# Side-chain choices for a nanobody against a DUF2203 protein

The target is a DUF2203 domain-containing protein from Chloroflexota: MSEKLRYFTFEQANAMVRMIRPMMAEILRLRQLILDRQPEVWPVVEKAAGNGGSREASLAAREFQRLDSLVREIQATGAVIKDINHGLVDFPAMKEEREVYLCWKYGEEEIRFWHEIDTGFASRQPWE

The starting nanobody is: QVQLQESGGGLVQPGSSLRLSCAASGFFFVLFSIHWVRQAPGKGPEWVSSITALGLTINYATSVKGRFSISRDNPSKTLYLQMNSLRPEDSAVYYCARSDYDVDNDKKVEFDYRGQGTQVTVSS

Predicted starting complex, target first:
């Protein structure tokens, strides 16, 4: 596998969004399931204790393992997950020979915005 | 129920180092982005650094980049800020804060919880 920095064209990033969308949907669902569980199970899952002695903790651990696996899979594409609370994903891209991020938030039909590397979601501009 | 408790501040000379800690409880720490924000007397809050959920992304304000290092230890639910080459302008109360969005250079930040802060004073 190459160590090269990966840049997406607008079209490549949008193709990747179609692949990532169902994975992000599951990440957000699993996140909510974990957060909705009884607080007593969270320390067990956070310490990576595996089967922590209750059915509730074991379910939460598997949910977290699945969430983590999906996050790693998305990251392996070269996309950068910025926020799993709202599903923010940036795609490294080149605009007029400088590095920028194409920006996608879960729920948006497609990528329509970009921002500078040193800025974020609030500074997004239409790609045009 | 959500609690954030900062520690590790103090009075130091310029050029010194300090390590701040933030102990978190009452939420599933690994799944949240956590930030360091500082506030000097008579000034508004200044975002310093962030580390996102699962440690996926780390960011720094330009004023501290290269001198400060953020990290998290998810099993102990602790956030750290290693501050090197401290300057008098770094003097402030430092807060750790939880947010829905990662902070960037446009400074639009929404924090839902923060701690009481720890004082850092850098004086000659």
């Amino acid at each position: 596998m190459s160590e090269k920095l990966r840049y997406f064209t607008f079209e490549q990033a949008n193709a990747m969004v179609r692949m990532i969308r169902p994975m992000m949907a599951e990440i957000l669902r699993l996140r909510q399931l974990i957060l909705d569980r009884q607080p007593e199970v969270w320390p067990v899952v956070e310490k990576a204790a595996g089967n922590g002695g209750s059915r509730e903790a074991s379910l939460a651990a598997r949910e977290f393992q699945r969430l983590d696996s999906l996050v790693r899979e998305i990251q392996a594409t070269g996309a950068v997950i910025k926020d799993i609370n709202h599903g923010l994903v940036d795609f490294p891209a080149m605009k007029e020979e400088r590095e920028v991020y194409l920006c996608w938030k879960y729920g948006e039909e497609e990528i329509r915005f970009w921002h500078e590397i040193d800025t974020g979601f609030a500074s997004r501009q239409p790609w045009e | 129920q959500v609690q954030l408790q900062e520690s590790g501040g103090g009075l130091v000379q310029p050029g010194s180092s300090l390590r701040l800690s933030c102990a978190a409880s009452g939420f599933f720490f690994v799944l949240f982005s956590i930030h360091w924000v500082r506030q000097a007397p008579g000034k508004g809050p200044e975002w310093v650094s962030s580390i996102t959920a699962l440690g996926l992304t780390i960011n720094y304000a330009t004023s501290v980049k290269g001198r400060f290092s953020i990290s998290r230890d998810n099993p102990s639910k602790t956030l750290y800020l290693q501050m090197n080459s401290l300057r008098p302008e770094d003097s402030a109360v430092y807060y750790c804060a939880r947010s829905d969005y990662d902070v960037d250079n446009d400074k639009k930040v929404e924090f839902d919880y923060r701690g009481q802060g720890t004082q850092v004073t850098v004086s000659s």

The target site combines a hydrophobic helical surface (Ile34, Leu35, Trp42, Val45, Phe64, Leu67, Val71), a more polar strand and loop spanning Val80 to His86, and a loop around Phe121. The nanobody's CDR1 meets the helices, CDR2 bridges helix and strand, and CDR3 lies by the loops. Numbering is sequential along each chain, not an antibody scheme.

Every structure and outcome here reflects a computed view of the interface rather than an experiment. Each mutant is compared with the parent sequence, the best design so far.

## 1. Position 57

Problem: What does p.Tyr57 offer when p.Thr57Tyr enlarges this CDR2 side chain?

Solution: Predicted affinity is higher, and the mutation is kept. Tyrosine still rests against target Lys82 but gives up threonine's hydrogen bond to the Ile81 backbone. Meanwhile, the backbone of binder Asp100 gains bonds to target Asn85 and His86, so the benefit may be indirect.

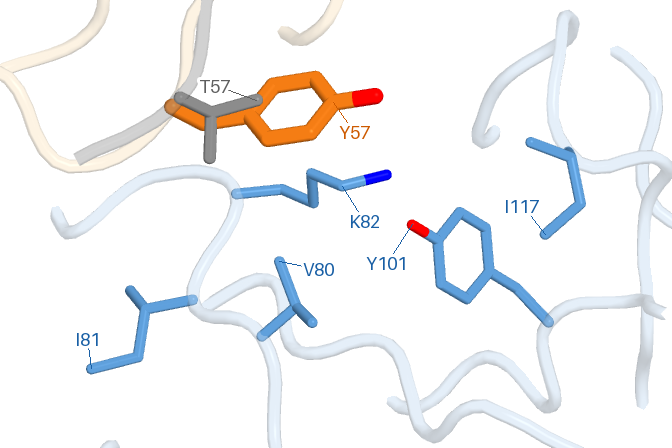
p.Thr57Tyr beside target Ile81 and Lys82, with the old side chain gray, the new one orange and target residues blue. Dashes in these pictures mark polar contacts in a single prediction; some don't hold up in repeat predictions, and the text doesn't count them.

## 2. Position 28

Problem: How does p.Phe28Glu fare in CDR1?

Solution: It is predicted to be severely damaging. Phenylalanine nestles among target Ile34, Leu35, Trp42, Val45 and Glu46, whereas the mutant cannot be placed reliably. A carboxylate probably suits neither the greasy surface nor its acidic neighbor.

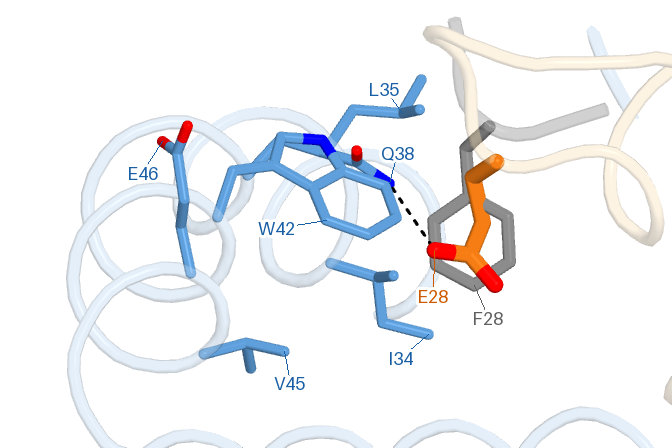
p.Phe28Glu near target Ile34, Trp42 and Glu46.

## 3. Position 107

Problem: What does p.Lys107Trp do in CDR3?

Solution: It is predicted to be tolerated, without gain, and is not kept. Lysine touches target Ala122, while tryptophan finds no lasting partner.

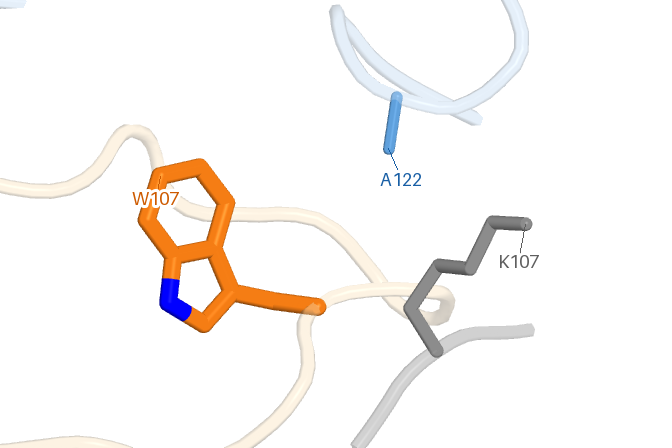
p.Lys107Trp near target Ala122.

## 4. Position 100

Problem: Does lengthening a CDR3 acid with p.Asp100Glu matter?

Solution: Predicted affinity is about the same, so the parent sequence stays. Glutamate forms a salt bridge with target Arg31, and its backbone still bonds to Asn85 but no longer to His86. Gain and loss may cancel.

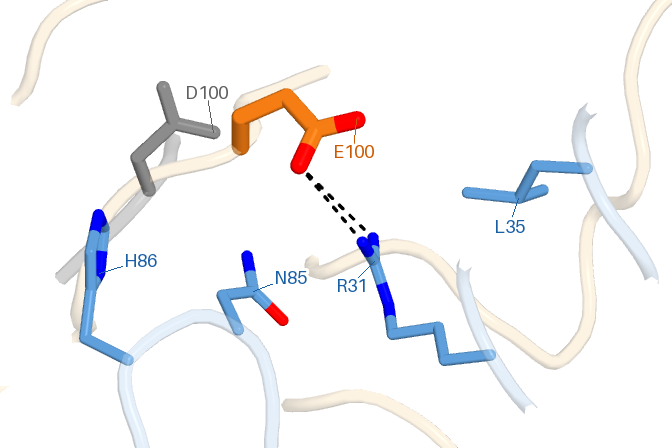
p.Asp100Glu with target Arg31, Asn85 and His86.

## 5. Position 28

Problem: What happens with p.Phe28Ile?

Solution: This mutation is expected to help and is carried forward. Isoleucine keeps the hydrophobic contacts with target Ile34, Leu35, Trp42 and Val45, dropping Glu46. That suggests why it fits, but does not explain the improvement.

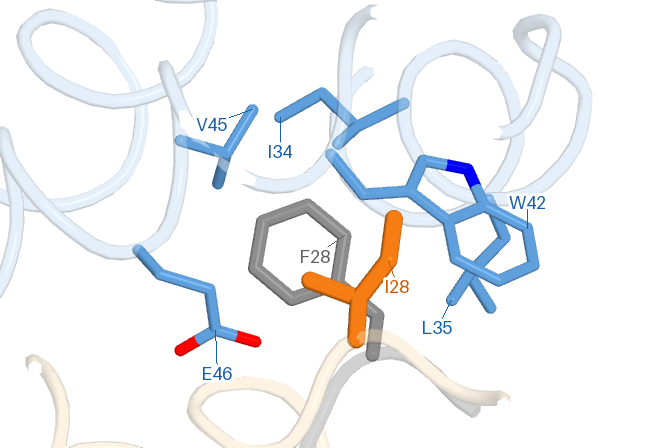
p.Phe28Ile among target Ile34, Leu35, Trp42 and Val45.

## 6. Positions 31, 101 and 105

Problem: How does p.Leu31Trp + p.Tyr101His + p.Asn105Tyr compare?

Solution: Predicted affinity is much lower. In CDR1, tryptophan reaches target Leu67 but loses leucine's hold on Ile34 and Leu35, and neighboring binder residues lose packing too. In CDR3, His101 gains a backbone bond to target Asp83, and Tyr105 meets target Asp118 and Thr119. Crowding in CDR1 may outweigh these additions, though no mutation is isolated.

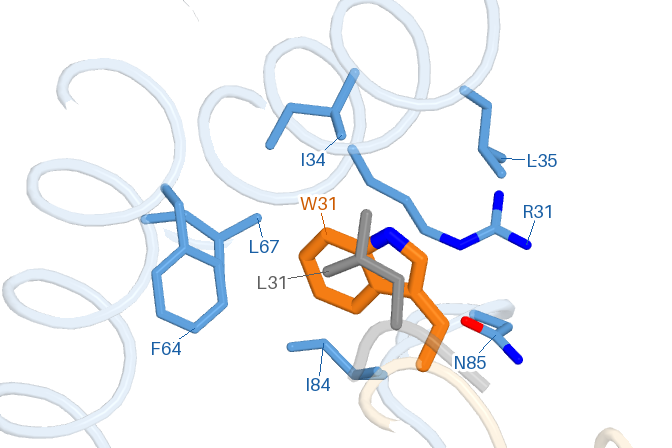
p.Leu31Trp among target Arg31, Ile34, Leu35 and Phe64.

## 7. Positions 28, 52 and 103

Problem: What follows from p.Ile28Leu + p.Thr52Leu + p.Val103Gly?

Solution: The combination is expected to hurt. Binder Leu28 trades target Ile34 for Glu46. Against target Lys82, the binder gains packing from Leu52 and loses a faint touch from Val103. Glycine might loosen CDR3, but the contacts give no clear cause.

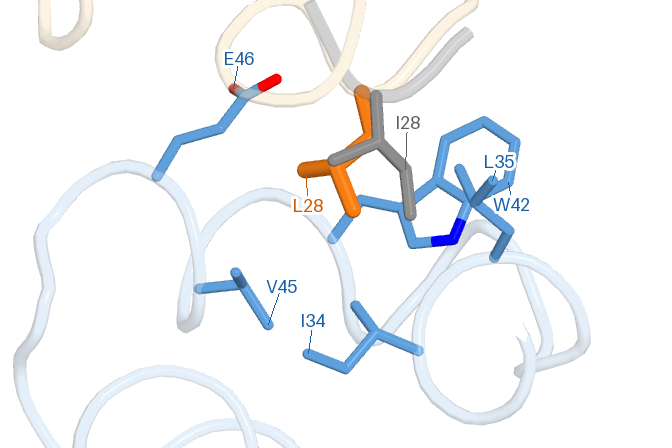
p.Ile28Leu near target Ile34, Trp42 and Glu46.

## 8. Positions 30, 57 and 103

Problem: What do the smaller side chains of p.Val30Ala + p.Tyr57Thr + p.Val103Ser bring?

Solution: Predicted affinity is far lower. Binder Ala30 still touches target Phe64, while Ser103 has no stable partner. Binder Thr57 regains its bond to the target Ile81 backbone but loses Val80, and binder Leu56 slips off Ile81. The reversion at 57 plausibly contributes, given mutant 1.

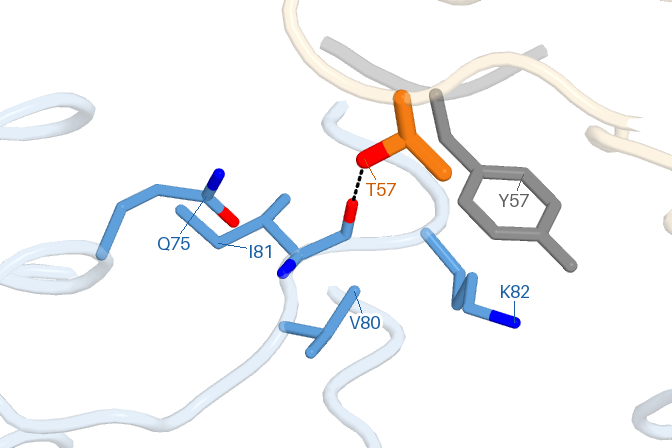
p.Tyr57Thr beside target Val80, Ile81 and Lys82.

## 9. Position 54

Problem: How does CDR2 respond to p.Leu54Phe?

Solution: Predicted affinity barely moves, and leucine stays. The ring retains target Phe64 and exchanges Val71 for Leu67, Asp68 and Ile84. Elsewhere, binder Lys77 gains a salt bridge to target Glu46, while binder Ile28 loses target Leu35. Broader contact need not mean a better design.

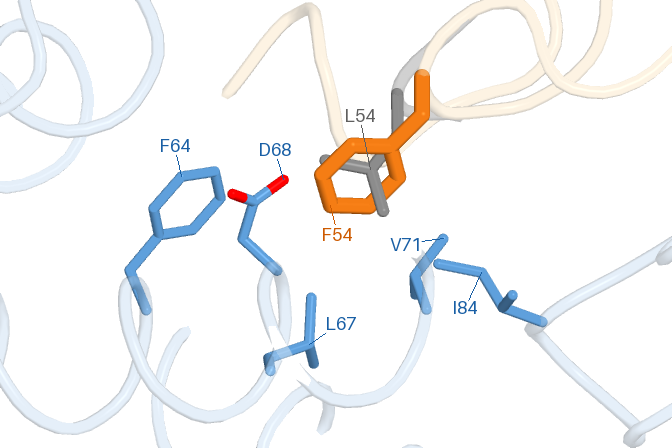
p.Leu54Phe among target Phe64, Leu67, Asp68 and Ile84.

## 10. Positions 29, 31 and 100

Problem: Where does p.Phe29Asn + p.Leu31Tyr + p.Asp100Asn lead?

Solution: It is predicted to be very damaging. In the parent sequence, these positions make backbone bonds to target Glu46, Arg31 and Asn85, respectively. The mutant has no dependable placement, so disturbed hydrophobic packing at binder position 31 is only a possible cause.

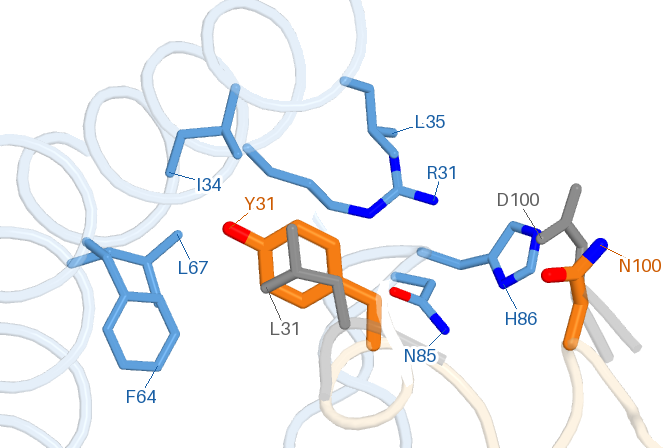
p.Leu31Tyr + p.Asp100Asn near target Ile34, Phe64 and Asn85.

## 11. Positions 28, 54 and 102

Problem: What is the effect of p.Ile28Phe + p.Leu54Phe + p.Asp102Ile?

Solution: It is predicted to be advantageous, and this mutant becomes the parent sequence. Binder Phe28 exchanges target Leu35 for Glu46 and Phe64, and Phe54 repeats its contacts from mutant 9. Where aspartate only grazed target Asp83, Leu88 and Phe121, isoleucine settles against His86, Lys105 and Phe121.

Neither phenylalanine was favored in earlier single comparisons. Replacing an acid near target Asp83 with a hydrophobic group is therefore a plausible explanation, but it is never tested alone.

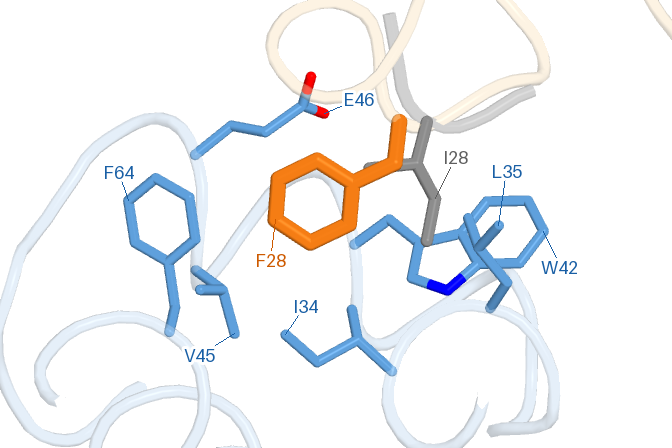
p.Ile28Phe among target Trp42, Val45, Glu46 and Phe64.

## 12. Positions 56, 102 and 104

Problem: How does p.Leu56Tyr + p.Ile102His + p.Asp104Gln perform?

Solution: Predicted affinity is lower. Tyrosine hydrogen-bonds to target Arg72 but loses Ile81. Histidine leaves isoleucine's partners for target Lys82, Asp83 and Leu88, and glutamine bonds to target Lys82, Ile117 and Thr119 instead of Ala122. The new polar contacts may not repay the lost packing.

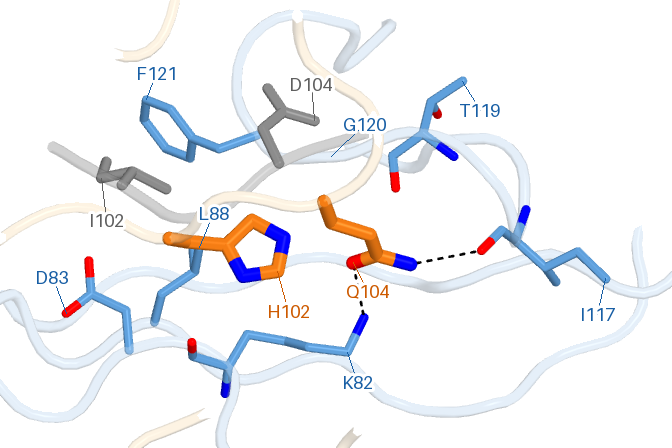
p.Ile102His + p.Asp104Gln with target Lys82, Asp83, Thr119 and Phe121.

## 13. Positions 28, 57 and 102

Problem: What about p.Phe28Pro + p.Tyr57Thr + p.Ile102Asp?

Solution: Together they are expected to hurt badly. Proline reaches only target Leu35 and Trp42, threonine lets go of target Lys82, and aspartate sits close to target Asp83. Lost packing and charge repulsion could both contribute.

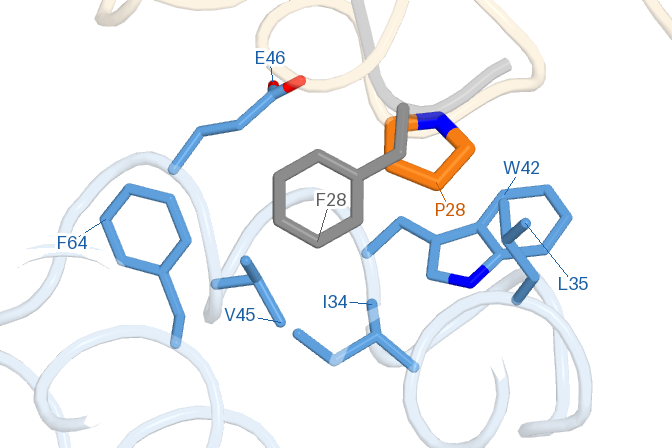
p.Phe28Pro near target Leu35, Trp42 and Phe64.

## 14. Position 100

Problem: How does p.Asp100Glu behave in the current parent sequence?

Solution: It is again predicted to be tolerated, with no advantage, and aspartate stays. Glutamate bonds to target Asn85 and pairs with Arg31, but loses His86, much as before.

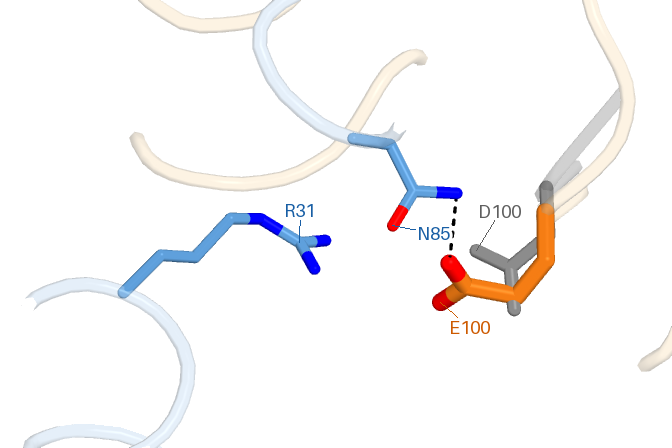
p.Asp100Glu with target Arg31 and Asn85.

## 15. Positions 28, 31 and 56

Problem: What comes of p.Phe28Tyr + p.Leu31Phe + p.Leu56Phe?

Solution: Predicted affinity is sharply lower. Binder Tyr28 keeps most of its predecessor's partners, but Phe31 loses target Leu35 and Phe64, and binder Phe56 trades target Ile81 for Arg72. The combined bulk may fit the helices poorly.

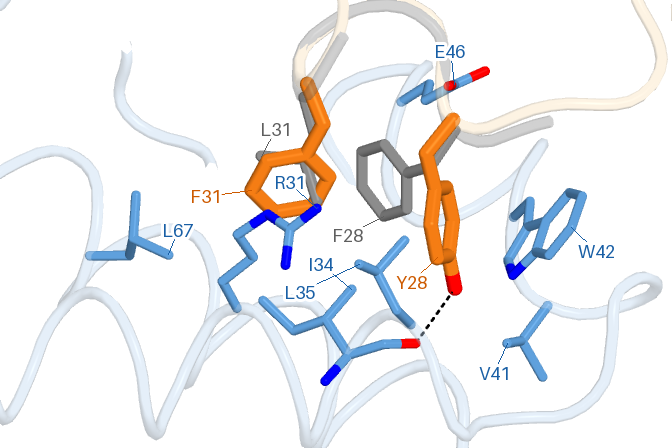
p.Phe28Tyr + p.Leu31Phe among target Ile34, Leu35, Trp42 and Leu67.

## The resulting design

The best design is mutant 11, with far higher predicted affinity than the start: QVQLQESGGGLVQPGSSLRLSCAASGFFFVLFSIHWVRQAPGKGPEWVSSITAFGLYINYATSVKGRFSISRDNPSKTLYLQMNSLRPEDSAVYYCARSDYIVDNDKKVEFDYRGQGTQVTVSS

Its net change is p.Leu54Phe + p.Thr57Tyr + p.Asp102Ile.

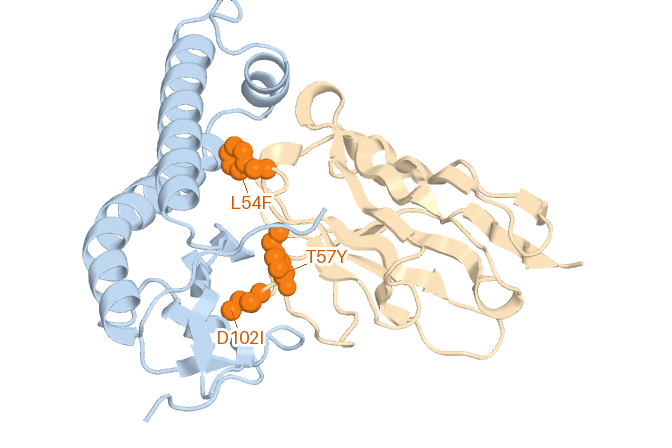
The final complex, with the target pale blue, the binder pale orange and side chains that differ from the start as orange spheres.

## What this target wants

The predictions favor a hydrophobic CDR1 against the target's helices, with isoleucine or phenylalanine at binder position 28 and leucine at 31. In CDR2, they favor leucine or phenylalanine at 54, leucine at 56, and tyrosine at 57 beside target Lys82. In CDR3, either acid serves at 100, and the best design sets Ile102 against target His86, Lys105 and Phe121.

The clearest thing to avoid is glutamate at binder position 28. Proline there, aromatics at 31 or 56, and aspartate or histidine at 102 also look unfavorable, though those predictions come only from combined mutations.